A tyrosine on a helix, with a short strand alongside, is the most distinctive residue of this site on the ribosome-associated translation inhibitor RaiA from a Candidatus Woesearchaeota archaeon. The binder is a nanobody, numbered sequentially rather than by an antibody scheme. The structures and the changes in binding described here are all computed, not measured.

Target: MAKEIPDQEIIQFIGLKELEPMEQETVQRLTTENYTKIKRDLKNITSLKVHVKTYKKEGEQKKFSLHVQAIYPGGTIESNRSHDFELPRAIHKAFNDIKEQIHHKLHTDTNREKAYE

Starting nanobody: QVQLVESGGGLVQTGGSLRLSCAASGRISSIFLMGWFRQAPGKEREFVSSIVRSTGLTFYANSVKGRFTISRDNAKNTVYLQMNSLKAEDTAVYYCAATRITESIRLTPDAFDYWGQGTQVTVSS

The predicted pose of the binder on its target:
Amino acid sequence: MAKEIPDQEIIQFIGLKELEPMEQETVQRLTTENYTKIKRDLKNITSLKVHVKTYKKEGEQKKFSLHVQAIYPGGTIESNRSHDFELPRAIHKAFNDIKEQIHHKLHTDTNREKAYE
Amino acid sequence: QVQLVESGGGLVQTGGSLRLSCAASGRISSIFLMGWFRQAPGKEREFVSSIVRSTGLTFYANSVKGRFTISRDNAKNTVYLQMNSLKAEDTAVYYCAATRITESIRLTPDAFDYWGQGTQVTVSS
Repeated sequence: MAKEIPDQEIIQFIGLKELEPMEQETVQRLTTENYTKIKRDLKNITSLKVHVKTYKKEGEQKKFSLHVQAIYPGGTIESNRSHDFELPRAIHKAFNDIKEQIHHKLHTDTNREKAYE
Repeated sequence: QVQLVESGGGLVQTGGSLRLSCAASGRISSIFLMGWFRQAPGKEREFVSSIVRSTGLTFYANSVKGRFTISRDNAKNTVYLQMNSLKAEDTAVYYCAATRITESIRLTPDAFDYWGQGTQVTVSS
């Protein structure tokens, strides 16, 4: 008997409503682009959470902070120290951090040698 | 304010192919995700496939992977579902669905704001 698709959030965006419309589009687009790459390496990923925070002090440029979590049955891989005054760079830093952690996990000897493909 | 119109349904033999189309009109600039659901008699509406308009990221139900392909033509505001190697269990009313900018991507019917009226696909054995 085939199992039904569970009701779950495949990608969740937190803090999106606080962003300007162009910023919202940027987060959604870059996240979905990176999701494809993440799923190739973390094949059992169940969800991806992207939390965007903005910080602005009077007289200063707005700054973006990214917290990204890749969730899978074995646990959670997360990046929570990525920030930048430019939103695309903050996103890039966060997803590079995630991908580097996934690649480190894949370098365990037995798992790498038994990948078969 | 978004209208979805499906076409391409019909009767086909097992092993055959059909291509469904869904044309979107109205205030479509905010539509983030478009896709297809189906409902067979006596069953709940179930996810088939979806595509993110801006990036082309796709999702498929396990039961259709390798047989169905979703694609988009943003110039025509249309998504397509190419259905190959059709089986009797693919018989259903197929619905086009769309949702606006949202805080999540979910693959259940309640995550979609707009729906077409459906097109019948019947696969005879």

At the outset, the binder's CDR3 pairs its backbone with the target strand from I10 to F13, while CDR1 and CDR2 meet the helix bearing Q28, R29, T32 and Y35. Each round builds on the parent sequence, the best design so far. Changed positions always belong to the binder, and the residues they touch to the target.

The first change is I to V at position 101 in CDR3, where isoleucine grazes Q24 and Q28. The predicted hold is neither tighter nor looser, so the parent stays. Valine meets F13 and makes a backbone hydrogen bond to Q28, and the missing methyl seems to matter little.

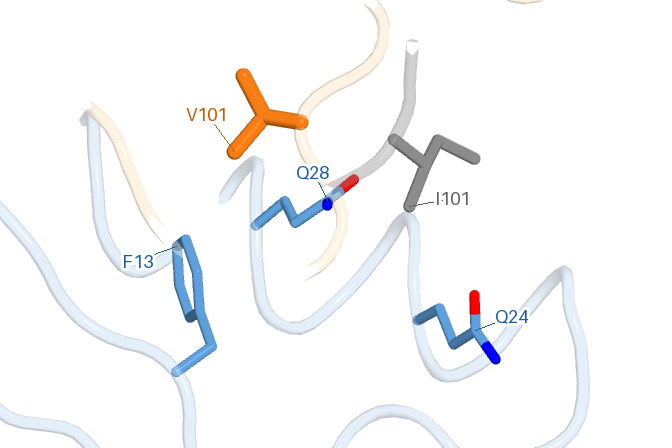
I to V at position 101 near target F13, Q24 and Q28, with the old side chain gray, the new one orange and target residues blue. Only one of the repeated predictions is pictured each time, with dashes for its possible hydrogen bonds; the text goes by what most predictions agree on, which may be fewer bonds.

Next come L to A at position 57 in CDR2 and L to F at position 107 in CDR3. The first leucine rests on T32 and Y35, the second on I10. Grafting both onto the parent loosens its predicted grip. Alanine hardly reaches the helix, phenylalanine keeps I10, and binder R106 loses its salt bridge to D7. Either change could be responsible.

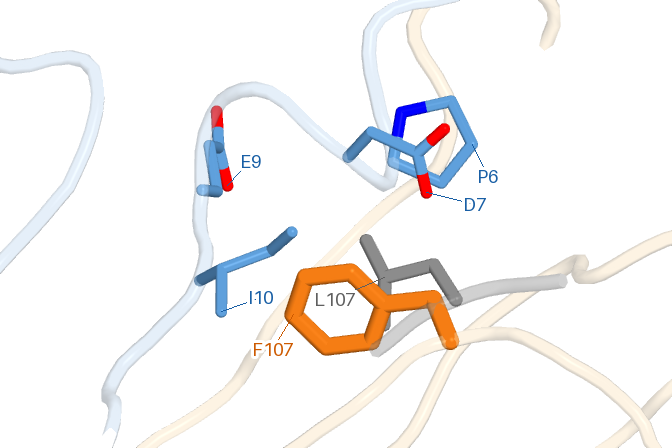
L to F at position 107, with target P6, D7, E9 and I10.

T to K at position 55 replaces a CDR2 threonine that leans on R29 and hydrogen-bonds to T32. The complex is expected to form less readily. No reliable pose emerges, though a long, positive side chain beside R29 is a plausible liability.

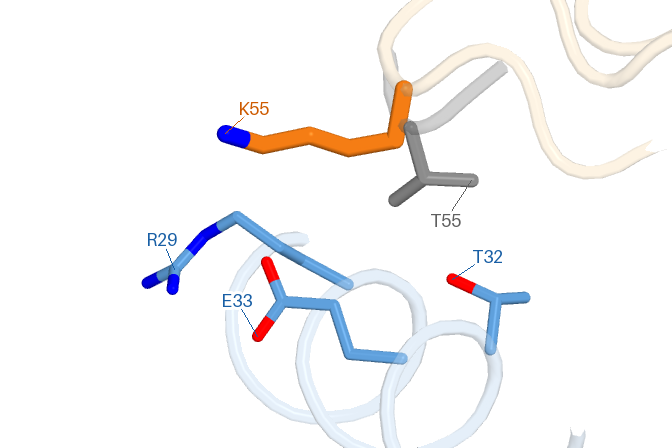
T to K at position 55, with target R29, T32 and E33.

T to H at position 108 alters a CDR3 residue that touches and hydrogen-bonds to D7. The computed verdict is inconsequential, and the parent stays. Histidine keeps the contact without the hydrogen bond, which suggests that bond is worth little.

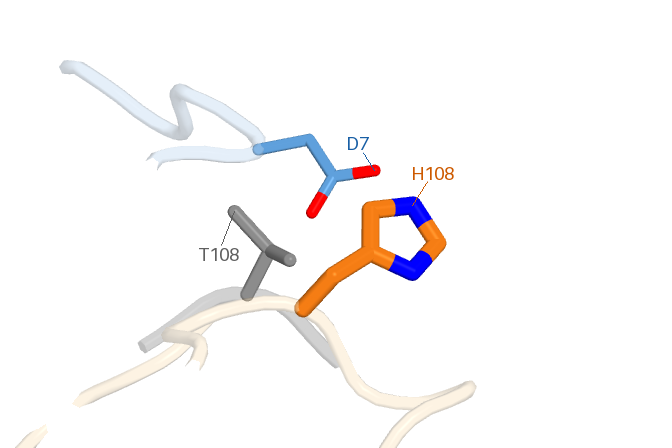
T to H at position 108, with target D7.

In CDR2, F to I at position 59 removes a ring lying against I10. The predicted interaction is badly undermined, and the variant cannot be placed with confidence. A branched aliphatic group may be a poor substitute for a broad, flat ring.

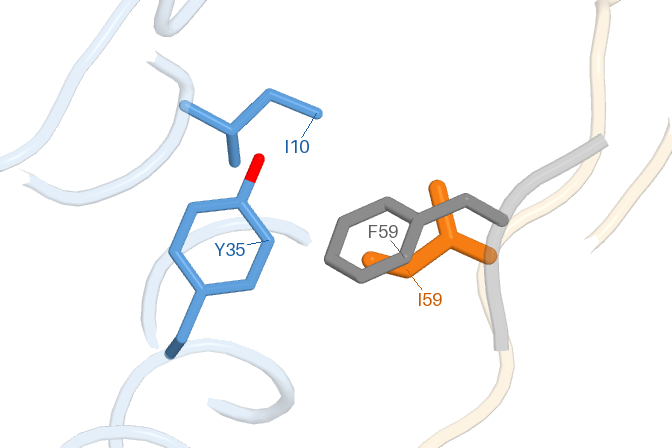
F to I at position 59, with target I10 and Y35.

The next change is S to T at position 104, a CDR3 serine sitting against E9. The modelled hold is looser. Threonine touches both E9 and Q12, but binder R106 loses its salt bridge to D7, so even an added methyl may disturb the loop.

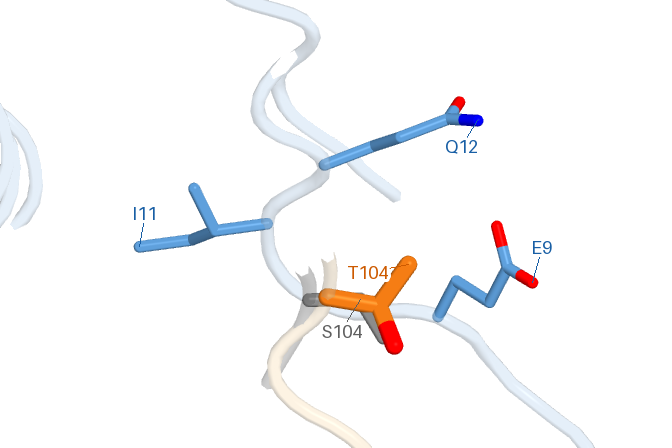
S to T at position 104, with target E9, I11 and Q12.

F to V at position 59 and S to Y at position 104 then alter the residues touching I10 and E9, respectively. Together they greatly loosen the predicted grip, leaving no trustworthy pose. Losing the ring and crowding the strand are both possible causes.

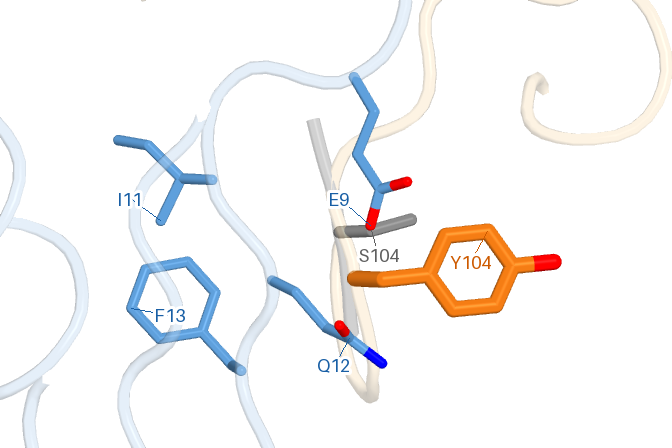
S to Y at position 104, with target E9, I11, Q12 and F13.

The following round pairs F to Q at position 32 in CDR1 with I to Y at position 105 in CDR3. The phenylalanine lies on Q28, while the isoleucine nestles against I11 and makes backbone hydrogen bonds with I10 and I11. The complex is predicted to form less readily. The pose is uncertain, so neither change can be singled out.

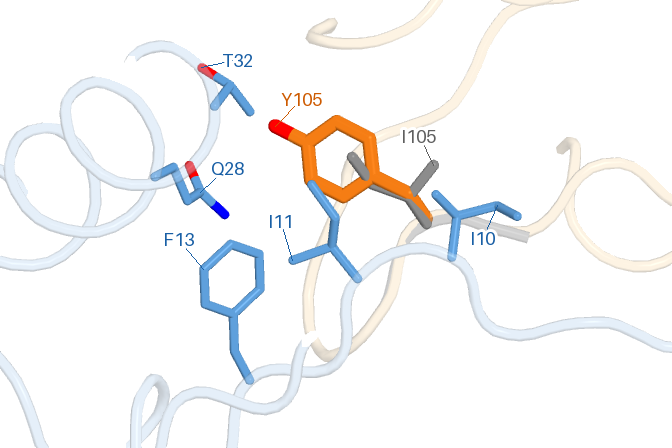
I to Y at position 105, with target I10, I11, F13, Q28 and T32.

R to K at position 100 swaps a CDR3 residue with no lasting target contact. The change is computed to be inconsequential and is not kept. Lysine preserves the charge and likewise stays clear of the target.

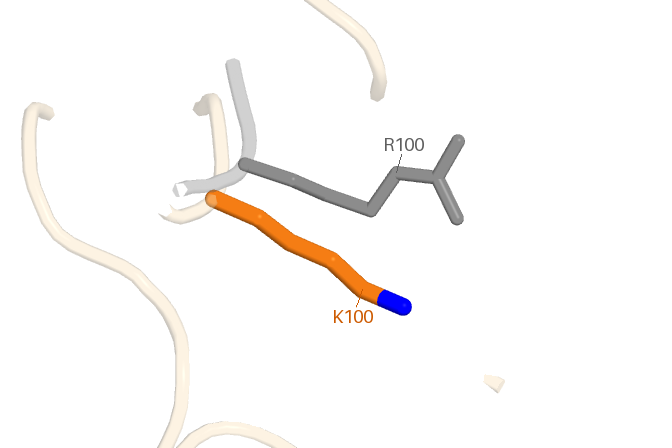
R to K at position 100, with no target residue close enough to be drawn.

In CDR2, S to H at position 54 comes with G to D at position 56. The serine just brushes R29, and the glycine has no steady partner. The predicted interaction is strengthened, and this becomes the parent sequence. Histidine now rests on R29, while aspartate finds no steady contact. The ring may supply useful packing and the acid may suit the nearby arginine, but their contributions cannot be separated.

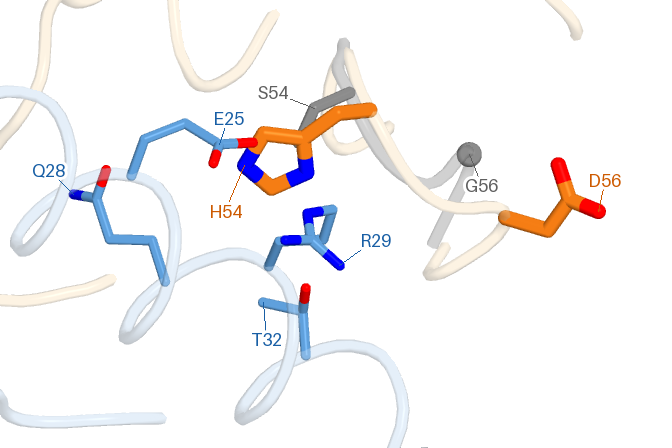
S to H at position 54 and G to D at position 56, with target E25, Q28, R29 and T32.

Next is I to T at position 31, a CDR1 residue without a consistent contact. The predicted hold is much tighter, and the change is carried forward. Threonine only skims E25, Q28 and R29, but elsewhere binder S30 gains a hydrogen bond to E25, H54 to T32, and the T102 backbone to Q28. Some packing is lost, including binder F32 on Q28. A smaller, polar residue probably lets the loops settle better against this polar stretch of helix.

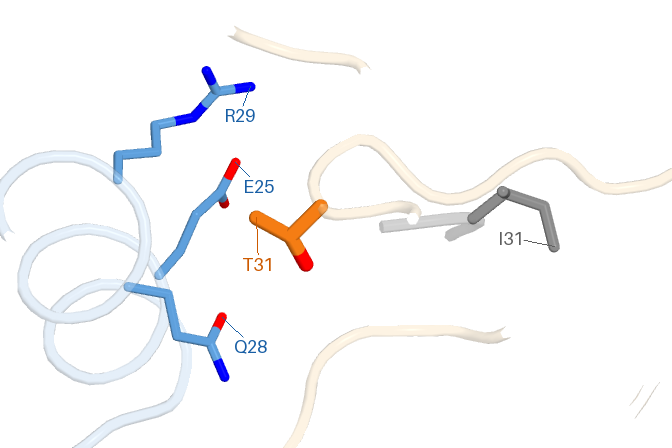
I to T at position 31, with the old binder laid onto the new pose beside target E25, Q28 and R29.

L to P at position 107 replaces the leucine on I10. Grafting it onto the parent improves the predicted grip, so it too is kept. Proline lies against Q8 and binder F59 moves from I10 to E9, although I105 gives up its backbone bond with target I10. Proline's restricted backbone may hold CDR3 in a favorable shape.

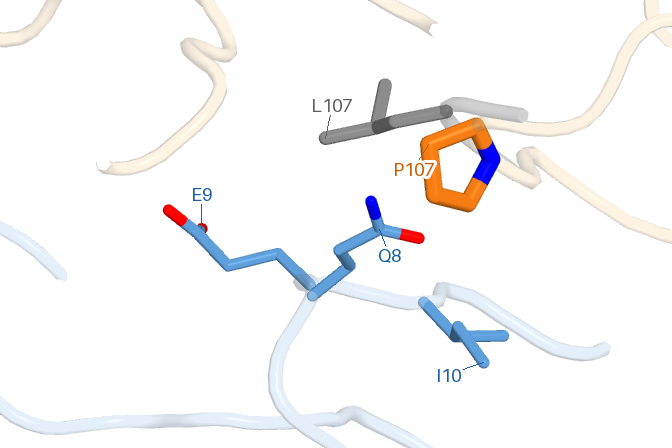
L to P at position 107, with target Q8, E9 and I10.

Then come F to R at position 59 and S to Y at position 104. The ring now contacts E9 and Y35, and the serine lightly touches I11, Q12 and F13. The complex is expected to form far less readily. With no dependable pose, the cause is unresolved, but nothing suggests that a positive charge near E9 makes up for the ring.

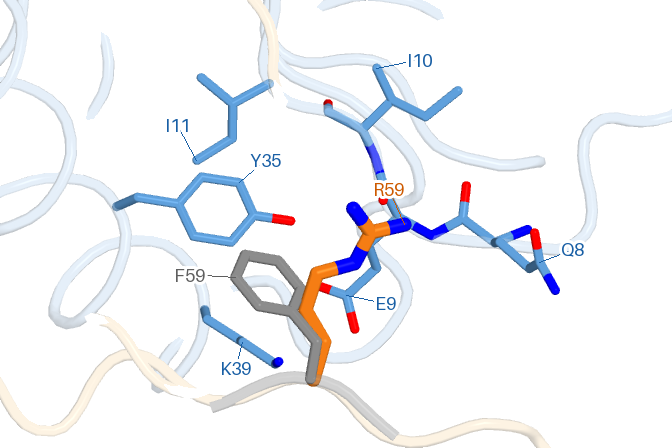
F to R at position 59, with the variant laid onto the earlier pose beside target Q8, E9, I10, I11, Y35 and K39.

S to L at position 104 changes that same lightly touching serine on its own. The computed verdict is strongly detrimental. Leucine reaches Q12, but binder S30 loses its hydrogen bond to E25. As with threonine, extra bulk beside the strand seems to unsettle contacts elsewhere.

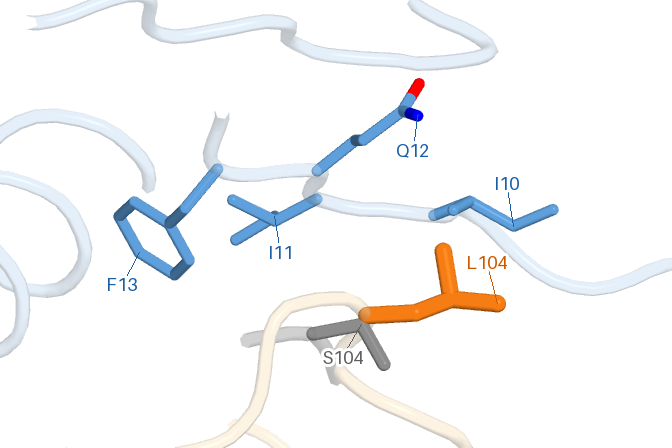
S to L at position 104, with target I10, I11, Q12 and F13.

L to V at position 57 shortens the side chain spanning T32 and Y35. The modelled interaction is severely undermined. Valine keeps T32 but lets go of Y35, and the backbone of binder T58 loses its hydrogen bond to K39. Alanine also missed Y35, so leucine's reach appears important.

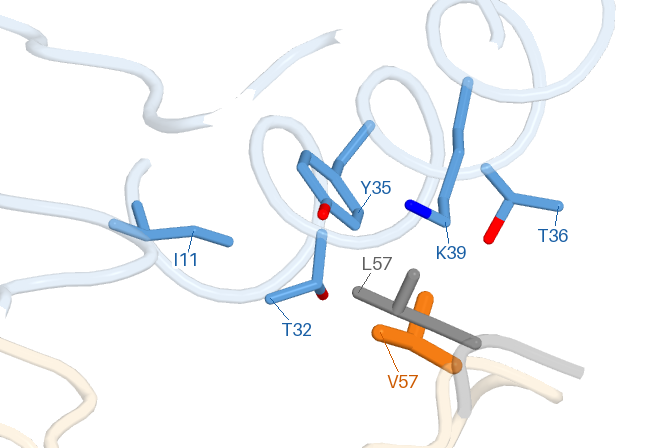
L to V at position 57, with target I11, T32, Y35, T36 and K39.

T to D at position 102 is next combined with S to L at position 104. The threonine's backbone bonds to Q28, and the serine grazes the strand. The predicted hold is looser. Aspartate retains the backbone bond, leucine again meets Q12, and binder N62 gains a hydrogen bond to D7. The loss is milder than with leucine alone, hinting that aspartate compensates in part.

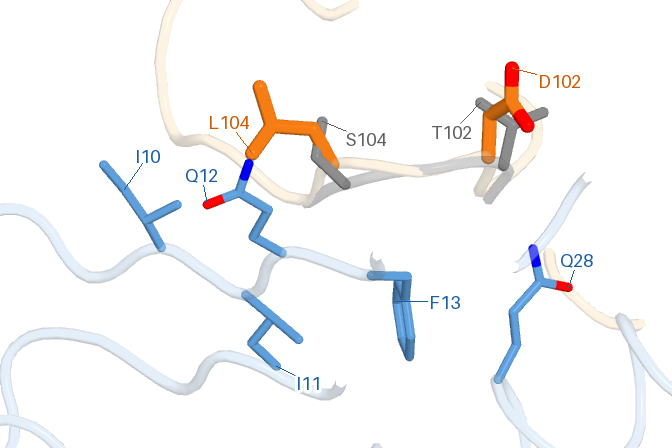
T to D at position 102 and S to L at position 104, with target I10, I11, Q12, F13 and Q28.

P to G at position 107 removes the ring resting on Q8. This sharply loosens the predicted grip. Glycine scarcely touches Q8 and I10, and its flexibility probably costs the loop its shape as well.

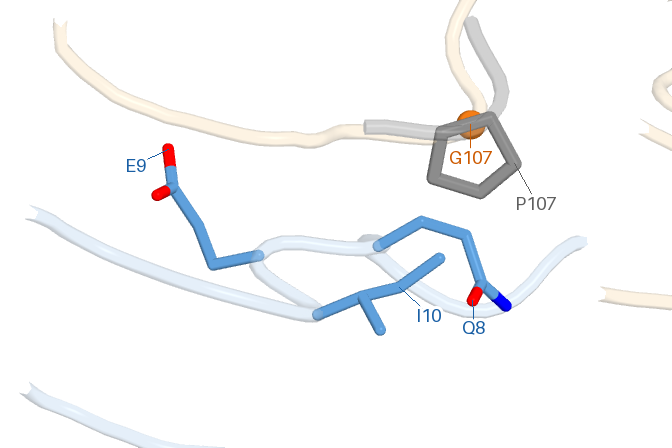
P to G at position 107, with target Q8, E9 and I10.

I to V at position 105 trims the residue that sits on I11 and pairs with its backbone. The complex is predicted to form far less readily. Valine keeps both interactions and adds I10, but the pose shifts. Binder F32 gains contact with Q28 and T32, while S30 loses E25, T58 loses K39, and I101 no longer packs against Q28. Isoleucine's extra methyl may help set the seating of the whole nanobody.

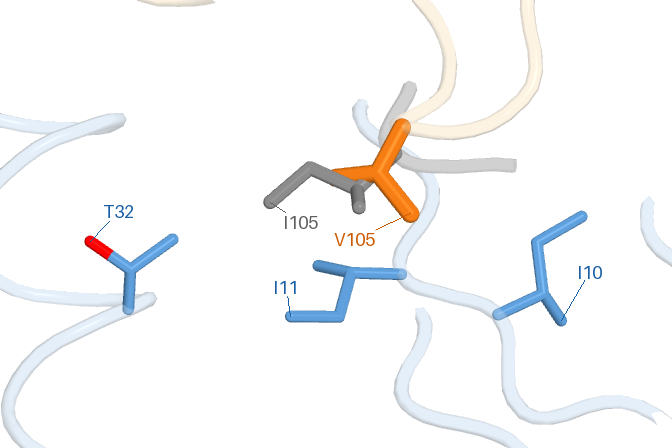
I to V at position 105, with target I10, I11 and T32.

The best design overall carries I to T at position 31, S to H at position 54, G to D at position 56 and L to P at position 107. It is predicted to bind far better than the start, with a confidently modelled interface.

Final nanobody: QVQLVESGGGLVQTGGSLRLSCAASGRISSTFLMGWFRQAPGKEREFVSSIVRHTDLTFYANSVKGRFTISRDNAKNTVYLQMNSLKAEDTAVYYCAATRITESIRPTPDAFDYWGQGTQVTVSS

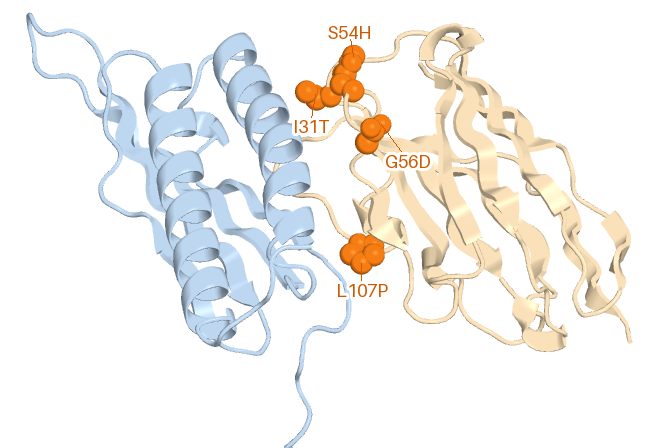
The whole final complex, with the target pale blue, the binder pale orange and the side chains that differ from the start as orange spheres.

The predictions favor a binder that holds strand and helix together. Along the strand, binder E103 and I105 pair their backbones with target F13 and I11, with isoleucine preferred at 105, a small serine at 104 and a rigid proline at 107 against Q8. Target Y35 is best served by leucine at binder position 57 and an aromatic ring at 59. Target E25 and Q28 suit small polar residues at binder positions 30 and 31, along with backbone hydrogen bonds from 101 and 102 to Q28. Near R29 and T32, threonine at binder position 55 is favored, as are histidine at 54 and aspartate at 56 taken as a pair. The things to avoid are bulk at 104, lysine at 55, glycine at 107, shorter side chains at 57 or 105, and loss of the ring at 59.